Antibody Fv variants against a DUF5678 domain-containing protein

The target is a DUF5678 domain-containing protein from Euryarchaeota, possibly just one domain of it: MQIEVPQISVEEQKKYAGKHVAIVKDKIVAYGNTAKEAFQKAKKLFPEKKTEEIGLMYIPREEMMIL

The starting Fv, with heavy (HC) and light (LC) chains each numbered sequentially: VH: QVQLVQSGAEVKKPGSSVKVSCKASGGSFDFHPIGWVRQAPGQGLEWVGSVIPFFSQTNYARKFQGRVTITADKSSNIAYMELTSLRFEDTAVYYCARVGNGRDDDDDDSNGGVLDVWGQGTTVTVSS VL: QSALTQPPSASGSPGQSVTISCTGTYNYGGRSADVSWYQQHAGKVPKLMIFETSKRASGVPDRFSGSKSGNTASLTVSGLQAEDEADYYCSSFVLRLNQIVFGGGTKLTVL

Structure prediction before any mutation:
């Protein structure tokens, strides 16, 4: 399954810098230091959601000025 | 600790398909994306796409959208990249690599956007 | 065109220092992660050298260093040795694409 990449604001990138986020219905619902941690937190919040309904994404710690 | 071993070289005709395998051993596989990078003769590295095996979550570079399918079999720890409608320009070495954080740790499926473990590469030659 | 621009070549004599640049260009309208650097000897698989812009991967000698200023990252190889002759690629994770991108590569020649 391919998920849509949500638009991440500058504020969100700062908040989640170096973390993994879990995405349900194109919204960040949980985060962690690892993808597994983020997933487990999201699964706890949304126990009815199947694994394929929870997206995972790494949020970079720093950014290049461009792109 | 993690090692990636790829399938052997392939010679294919234009218009056909190729499926390259990448078997992981010795460590965490499920939550790290397995990425695919290709390198045509004399050229640079080019991102193809990735899969997170546990979720079957994929991401494909636009150039390959519609021609590439990347999958994973969690029970065997094998990821696959299939490229269809092959062209002469698809002649390249295809690498699989684990996306991790670059640190020498085995910690809990970390992912930091770097390719820290590489397979040996699979040469795909498209020739008539 | 690559989102990350590198000079196609660089050279130095044994014992000298060489710096390879990696400059971001606007192609995808996104923010990217720290820069990483890969070394590839002819006919060999790429090897991670630098991650998080300036951190050395395990087993990488301290004569390899990385830095960043503005939109340009730099790999510096000091005390140049013959075995440093290789291609070097910078790379970054582009958030908007959720993908890794590479620079075009720099062929480093040891004279």
């Amino acid at each position: 399954m391919q998920i849509e990449v949500p638009q991440i604001s500058v504020e969100e990138q700062k908040k989640y810098a170096g973390k993994h986020v879990a995405i349900v219905k194109d919204k960040i619902v949980a985060y962690g230091n690892t993808a597994k941690e983020a997933f487990q937190k999201a699964k706890k919040l949304f126990p009815e959601k199947k694994t394929e309904e929870i997206g995972l994404m790494y949020i970079p710690r720093e950014e290049m000025m461009i792109l | 600790q993690v090692q990636l071993v790829q399938s052997g070289a392939e010679v294919k005709k234009p218009g056909s398909s190729v499926k390259v395998s990448c078997k992981a051993s010795g460590g965490s596989f499920d939550f790290h994306p397995i990425g695919w990078v290709r390198q045509a003769p004399g050229q640079g590295l080019e991102w193809v796409g990735s899969v997170i095996p546990f979720f079957s979550q994929t991401n494909y570079a636009r150039k390959f959208q519609g021609r590439v399918t990347i999958t994973a079999d969690k029970s065997s720890n094998i990821a696959y990249m299939e490229l269809t409608s092959l062209r002469f320009e698809d002649t390249a070495v295809y690498y699989c690599a684990r996306v991790g954080n670059g640190r020498d740790d085995d910690d809990d499926d970390s992912n930091g956007g770097v390719l820290d473990v590489w397979g040996q590469g699979t040469t795909v030659t498209v020739s008539s | 065109q690559s989102a990350l621009t590198q000079p196609p070549s660089a050279s130095g004599s044994p014992g000298q220092s060489v710096t390879i640049s990696c400059t971001g260009t606007y192609n995808y309208g996104g923010r990217s992660a720290d820069v990483s650097w890969y070394q590839q000897h002819a006919g060999k698989v790429p090897k991670l050298m630098i991650f998080e812009t300036s951190k050395r991967a395990s087993g990488v000698p301290d004569r390899f260093s990385g830095s960043k200023s503005g939109n340009t990252a730099s790999l510096t190889v000091s005390g140049l040795q013959a075995e440093d002759e290789a291609d070097y690629y910078c790379s970054s994770f582009v958030l908007r694409l959720n993908q890794i991108v590479f620079g075009g590569g720099t062929k480093l020649t040891v004279l």

Nothing here was measured: the structures are predicted, and every binding outcome is inferred from them.

1. Predicted binding verdict for HC T58->F, HC D108->Q and LC G30->Y: steady. In CDR-H2, HC F58 trades a backbone hydrogen bond with target M1 for packing against M1 and Q2, perhaps an even exchange. HC 108 grazes target T34 either way, and LC Y30 only brushes the target's C-terminal tail. The starting design remains the current lead.

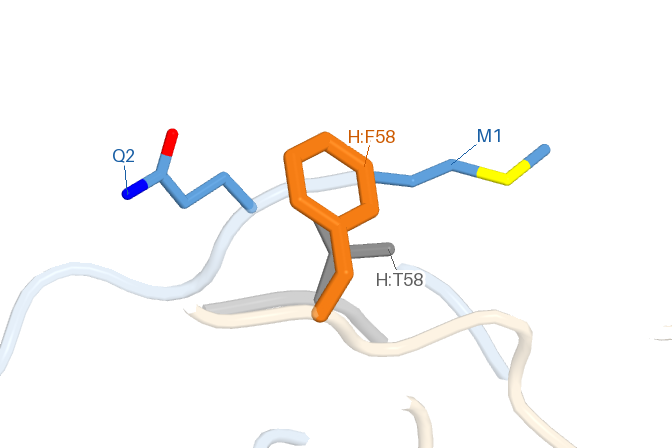
HC T58->F beside target M1 and Q2, with the old side chain gray, the new one orange and target residues blue. Dashes in these pictures mark polar contacts in a single prediction; some don't hold up in repeat predictions, and the text doesn't count them.

2. Modelling places HC F55->W, HC D108->Q and HC G112->I below the current lead. HC F55, in CDR-H2, rests against target F39, T51 and L56, while the two CDR-H3 positions make only glancing contact. Tryptophan may be too bulky for that largely hydrophobic patch, but the mutant has no reliable pose to check this against.

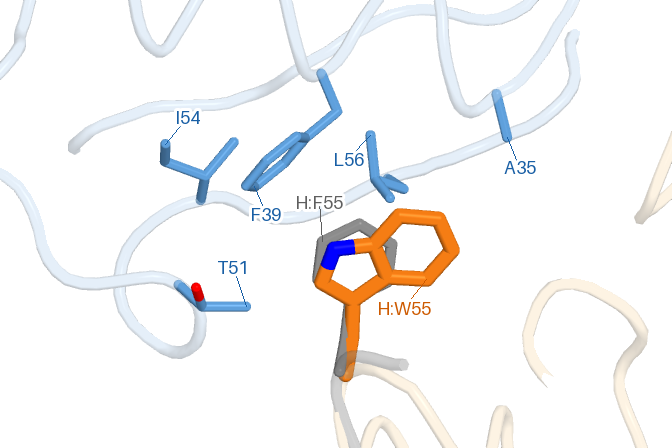
HC F55->W with target F39, T51 and L56.

3. Introducing HC S56->F, HC Q57->V and LC F93->A sharply decreases predicted affinity. In the current lead, HC S56 bonds to target M1 through its backbone, HC Q57 packs on I3 and hydrogen-bonds to the L56 backbone, and LC F93 lies against Y58 and P60. The new pose is uncertain, but valine cannot form a side-chain hydrogen bond and alanine removes a ring, so both chains probably lose contacts.

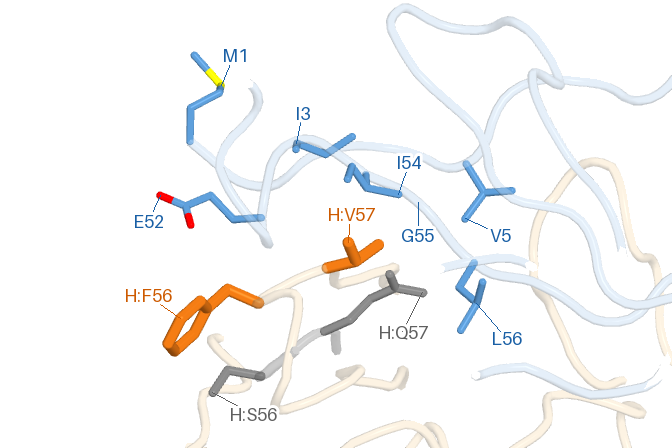
HC Q57->V and HC S56->F near target M1, I3 and L56.

4. The mutant with HC D108->G, LC G30->L and LC F93->Y is predicted to bind less favorably than the current lead. Of the original residues, only LC F93 in CDR-L3 makes substantial contact. An added hydroxyl may sit poorly against target Y58 and P60, though without a dependable pose the other changes remain suspects too.

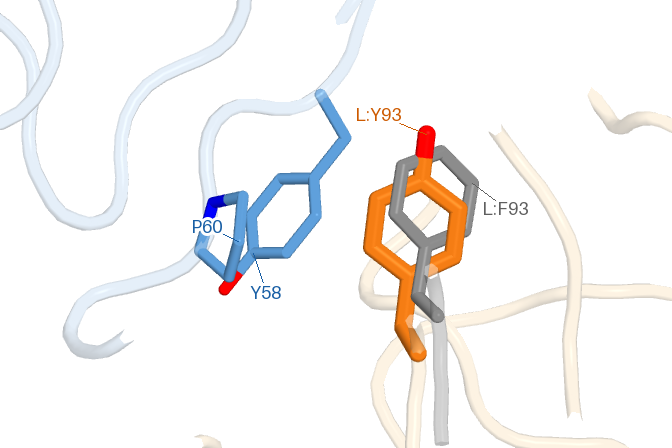
LC F93->Y with target Y58 and P60.

5. For LC F93->N with LC L95->F, the computed verdict is weaker binding. LC L95 normally nestles among target I8, Q13, M57 and P60, sharing the proline with LC F93. The model settles on no convincing pose; plausibly, a polar amide and a larger ring both disturb this close nonpolar fit.

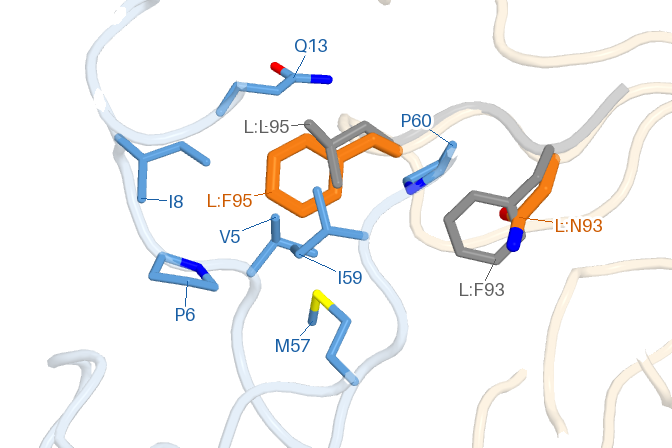
LC L95->F and LC F93->N near target I8, Q13, M57 and P60.

6. HC I52->M with HC G112->A is predicted to be level with the current lead. Both turn light touches into packing, HC M52 on target L56 and HC A112 on Y58. HC F31 also reaches target F39, and a backbone hydrogen bond to target H20 passes from HC N111 to HC N101. The extra contact brings no clear benefit, so neither change is kept.

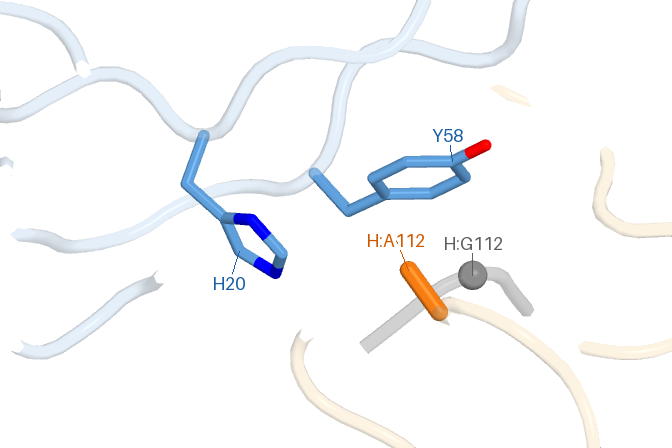
HC G112->A with target H20 and Y58.

7. Introducing HC L115->V and LC D34->F increases predicted affinity. HC 115 has no lasting target contact in either form. LC D34, in CDR-L1, sits near the like charge of target E62, and since phenylalanine only grazes R61, relief of repulsion is the likelier explanation, though the changes are not tested separately. Packing also appears between HC F31 and target F39, LC L4 and target L67, and LC Y26 and target I66. This mutant becomes the current lead.

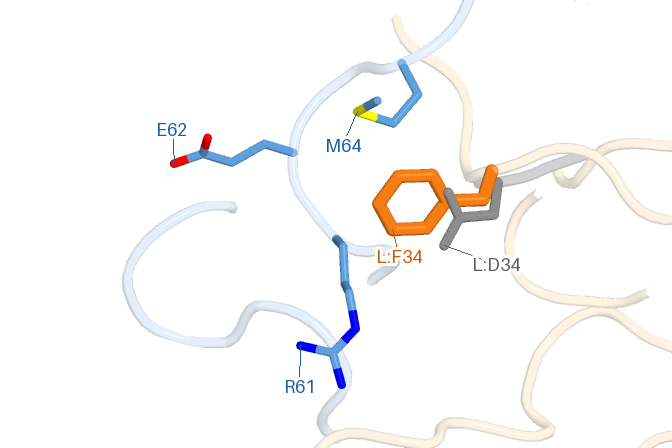
LC D34->F with target R61, E62 and M64.

8. The mutant carrying HC G112->Y, LC Y28->I and LC G29->I is expected to bind far less favorably than the current lead. Beforehand, LC Y28 and LC G29 both form backbone hydrogen bonds with target L67, and the tyrosine packs on it too. No trustworthy pose emerges. Replacing two glycines with large residues could restrict the loops or crowd the interface, where HC G112 already skims target Y58.

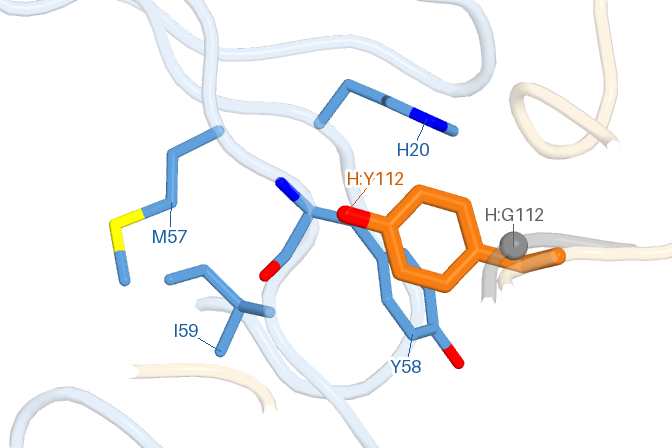
HC G112->Y laid onto the earlier design's pose, with target H20, M57, Y58 and I59.

9. Predicted verdict on HC F54->M and HC D108->L: binding worsens. HC F54 packs on target T51, which methionine hardly reaches, and HC F31 loses target F39. HC 108 stays clear of the target throughout, so the flat ring at HC 54 seems the more important loss.

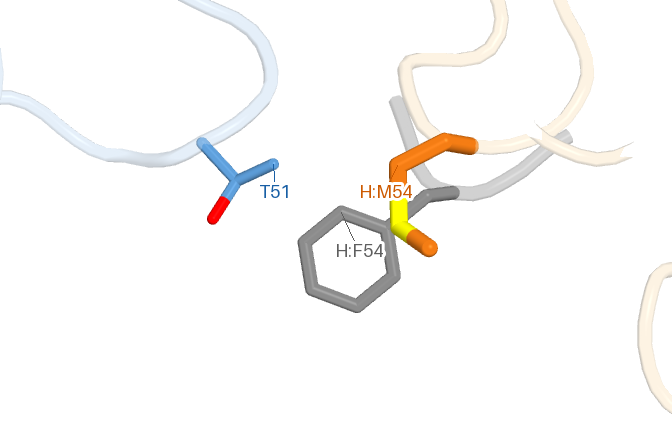
HC F54->M with target T51.

10. Computation puts HC F54->W, HC G102->Y and HC S110->R far below the current lead. Despite its size, tryptophan only brushes target T51. In CDR-H3, HC 102 loses its faint contacts with target H20, N33 and T34, and HC 110 with Y58. These small losses do not fully explain so large a drop.

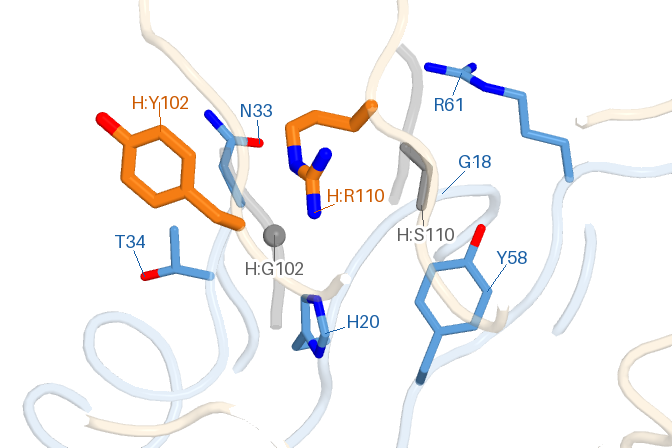
HC S110->R and HC G102->Y near target H20, N33, T34 and Y58.

11. Making HC N101->Y, LC R31->Q and LC F34->L lowers predicted affinity. LC R31 hydrogen-bonds to target Q13 and the I8 and S9 backbones, and packs on V10; glutamine keeps none of this. The pose shifts, and several LC contacts with target I66 and L67 disappear. HC Y101 swaps a backbone bond with target A35 for contacts with H20 and Y58, and LC L34 packs on R61 and E62, but these apparently cannot compensate.

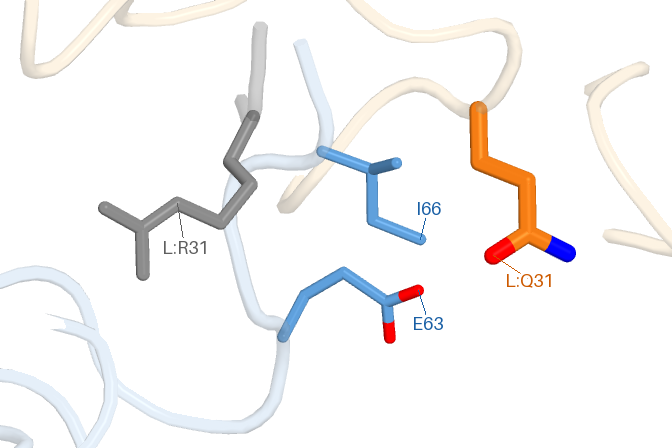
LC R31->Q with target E63 and I66, the old binder laid onto the new pose.

12. In simulations, the mutant with HC F31->Y, LC F93->L and LC L95->F is predicted to bind much less favorably than the current lead. HC F31, in CDR-H1, packs on target A35, K36, F39 and L56, while the LC pair sits against P60 and its neighbors. The mutant cannot be placed with confidence. Hydrophobicity alone may not suffice here, since exchanging the two LC side chains preserves it while altering the shape.

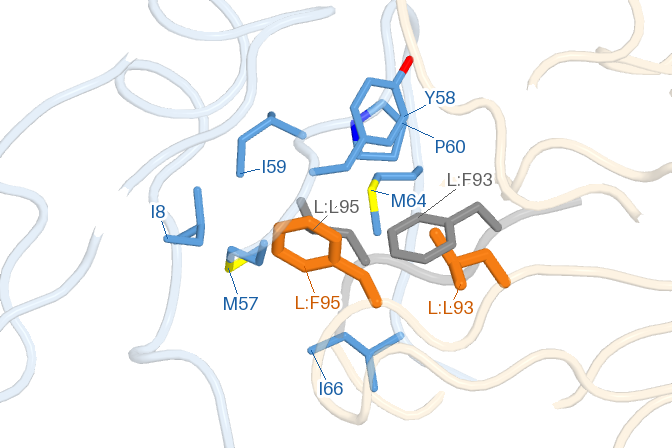
LC L95->F and LC F93->L near target I8, M57, Y58 and P60.

13. The computed verdict for HC F55->V, LC F34->S and LC R96->G is greatly improved binding. HC V55 keeps target F39, T51 and L56, and HC I52 and HC Q57 now pack on L56 too, suggesting that the smaller residue lets CDR-H2 settle closer. LC S34 packs on target E63, while LC G96 still only grazes V5. LC G30 gains a backbone bond to target I66 as LC L4 and LC Y28 release L67. No single change can be credited, and all three enter the current lead.

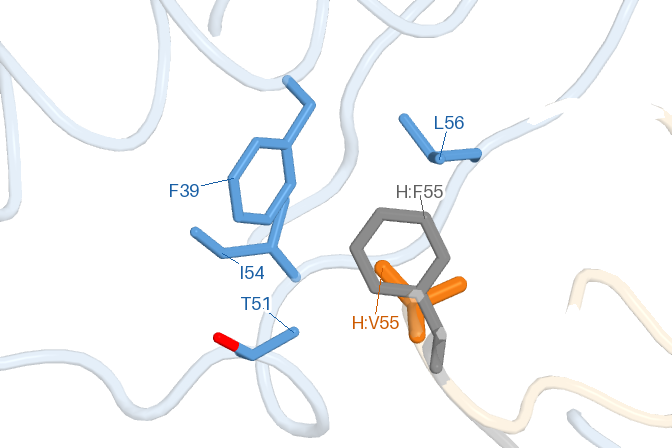
HC F55->V with target F39, T51, I54 and L56.

14. Modelling ranks HC I52->V, LC G29->Q and LC L95->S far below the current lead. HC V52 scarcely reaches target L56, and LC 29 goes from grazing I66 and L67 to grazing K14. LC S95 keeps target P60 and hydrogen-bonds to E63, but gives up I8, Q13 and M57. LC R31 loses target I8 and V10, and LC G30 its bond to I66. The new polar contacts, including an LC E52 salt bridge to target R61, seem a poor substitute.

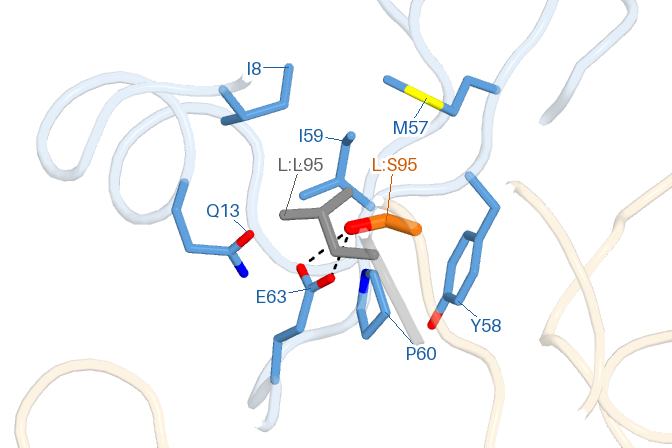
LC L95->S with target I8, Q13, M57, P60 and E63.

15. Introducing HC N59->F and LC R31->T decreases predicted affinity. Threonine retains target Q13 and E62 but loses the I8 backbone bond and V10 packing, presumably for lack of reach. LC S32 also drops a backbone bond to target E63, and LC N98 leaves M57. New packing of HC F59 on target V5 and HC N111 on Y58 does not make up the difference.

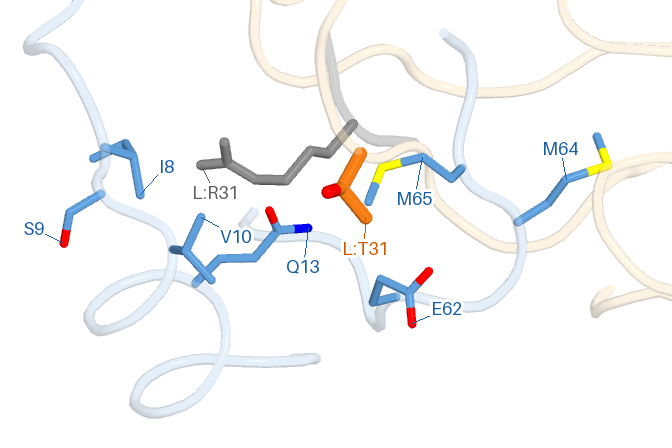
LC R31->T with target I8, V10, Q13 and E62.

16. The mutant with HC V55->I and LC G96->R is computed to bind about as favorably as the current lead. Isoleucine holds the same patch and adds target G55, although HC I52 and HC Q57 stop packing on L56. The restored arginine only skims target V5 and Q7, while LC T25 and LC Y28 gain contacts with the target's tail. Glycine at LC 96 therefore looks dispensable, but the current lead stands.

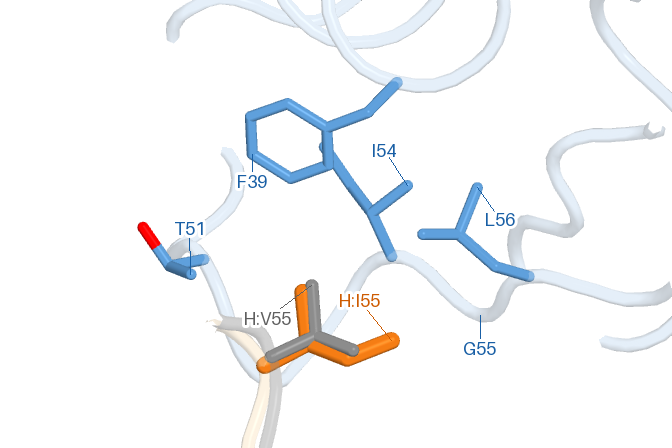
HC V55->I with target F39, T51, G55 and L56.

17. Predicted binding verdict for HC V55->Y and HC G112->S: much worse. Tyrosine still meets target F39, T51 and L56, but HC F31, HC I52 and HC Q57 all lose their packing on L56, as if the ring pushes them away. HC S112 bonds to target H20 and packs on Y58, and HC N101 and LC S32 gain hydrogen bonds, without rescuing the mutant.

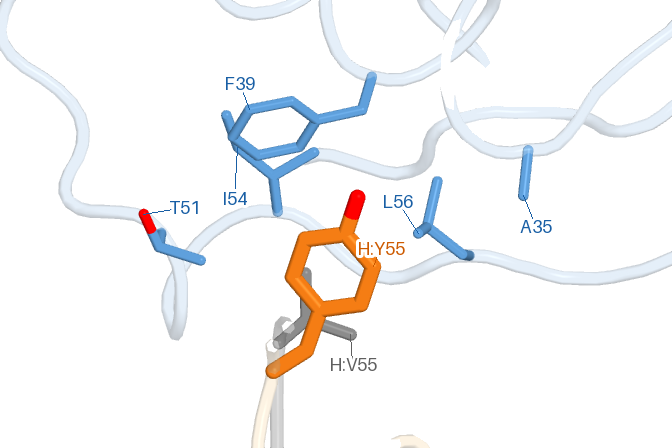
HC V55->Y with target A35, F39, T51 and L56.

The best design overall is mutant 13, which has a confidently modelled interface and is predicted to bind far better than the start. It carries HC F55->V, HC L115->V, LC D34->S and LC R96->G: VH: QVQLVQSGAEVKKPGSSVKVSCKASGGSFDFHPIGWVRQAPGQGLEWVGSVIPFVSQTNYARKFQGRVTITADKSSNIAYMELTSLRFEDTAVYYCARVGNGRDDDDDDSNGGVVDVWGQGTTVTVSS VL: QSALTQPPSASGSPGQSVTISCTGTYNYGGRSASVSWYQQHAGKVPKLMIFETSKRASGVPDRFSGSKSGNTASLTVSGLQAEDEADYYCSSFVLGLNQIVFGGGTKLTVL

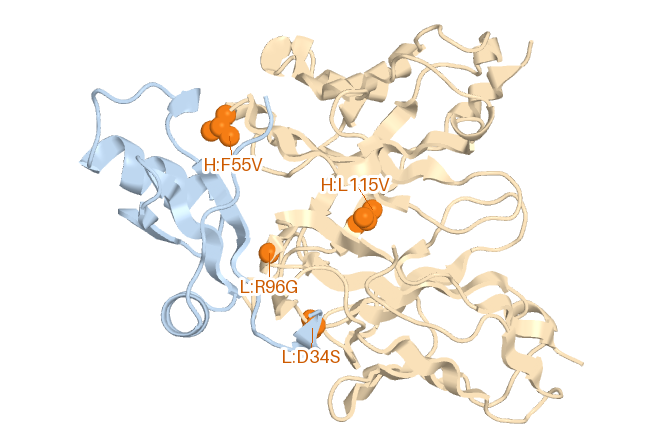
The final complex, with the target pale blue, the binder pale orange and side chains that differ from the start as orange spheres.

So what does this target want? Bearing in mind that the changes were all tested in combination, the predictions favor nonpolar packing in two places. Around target F39, T51 and L56, they favor phenylalanine at HC 31 and HC 54, a long aliphatic residue at HC 52, and a compact valine or isoleucine at HC 55, with HC Q57 bonding to the L56 backbone. Around target M57, Y58 and P60, they favor keeping LC F93 and LC L95, as every mutant altering either fares worse.

In CDR-L1, the models prefer the long, hydrogen-bonding LC R31 for target I8, V10 and Q13, an uncharged residue such as serine at LC 34 near the acidic E62 and E63, and a loop backbone free to pair with target E63 to L67. They disfavor tryptophan or tyrosine at HC 55, bulky replacements for the glycines at LC 29, HC 102 and HC 112, and new hydrogen bonds gained at the expense of established packing.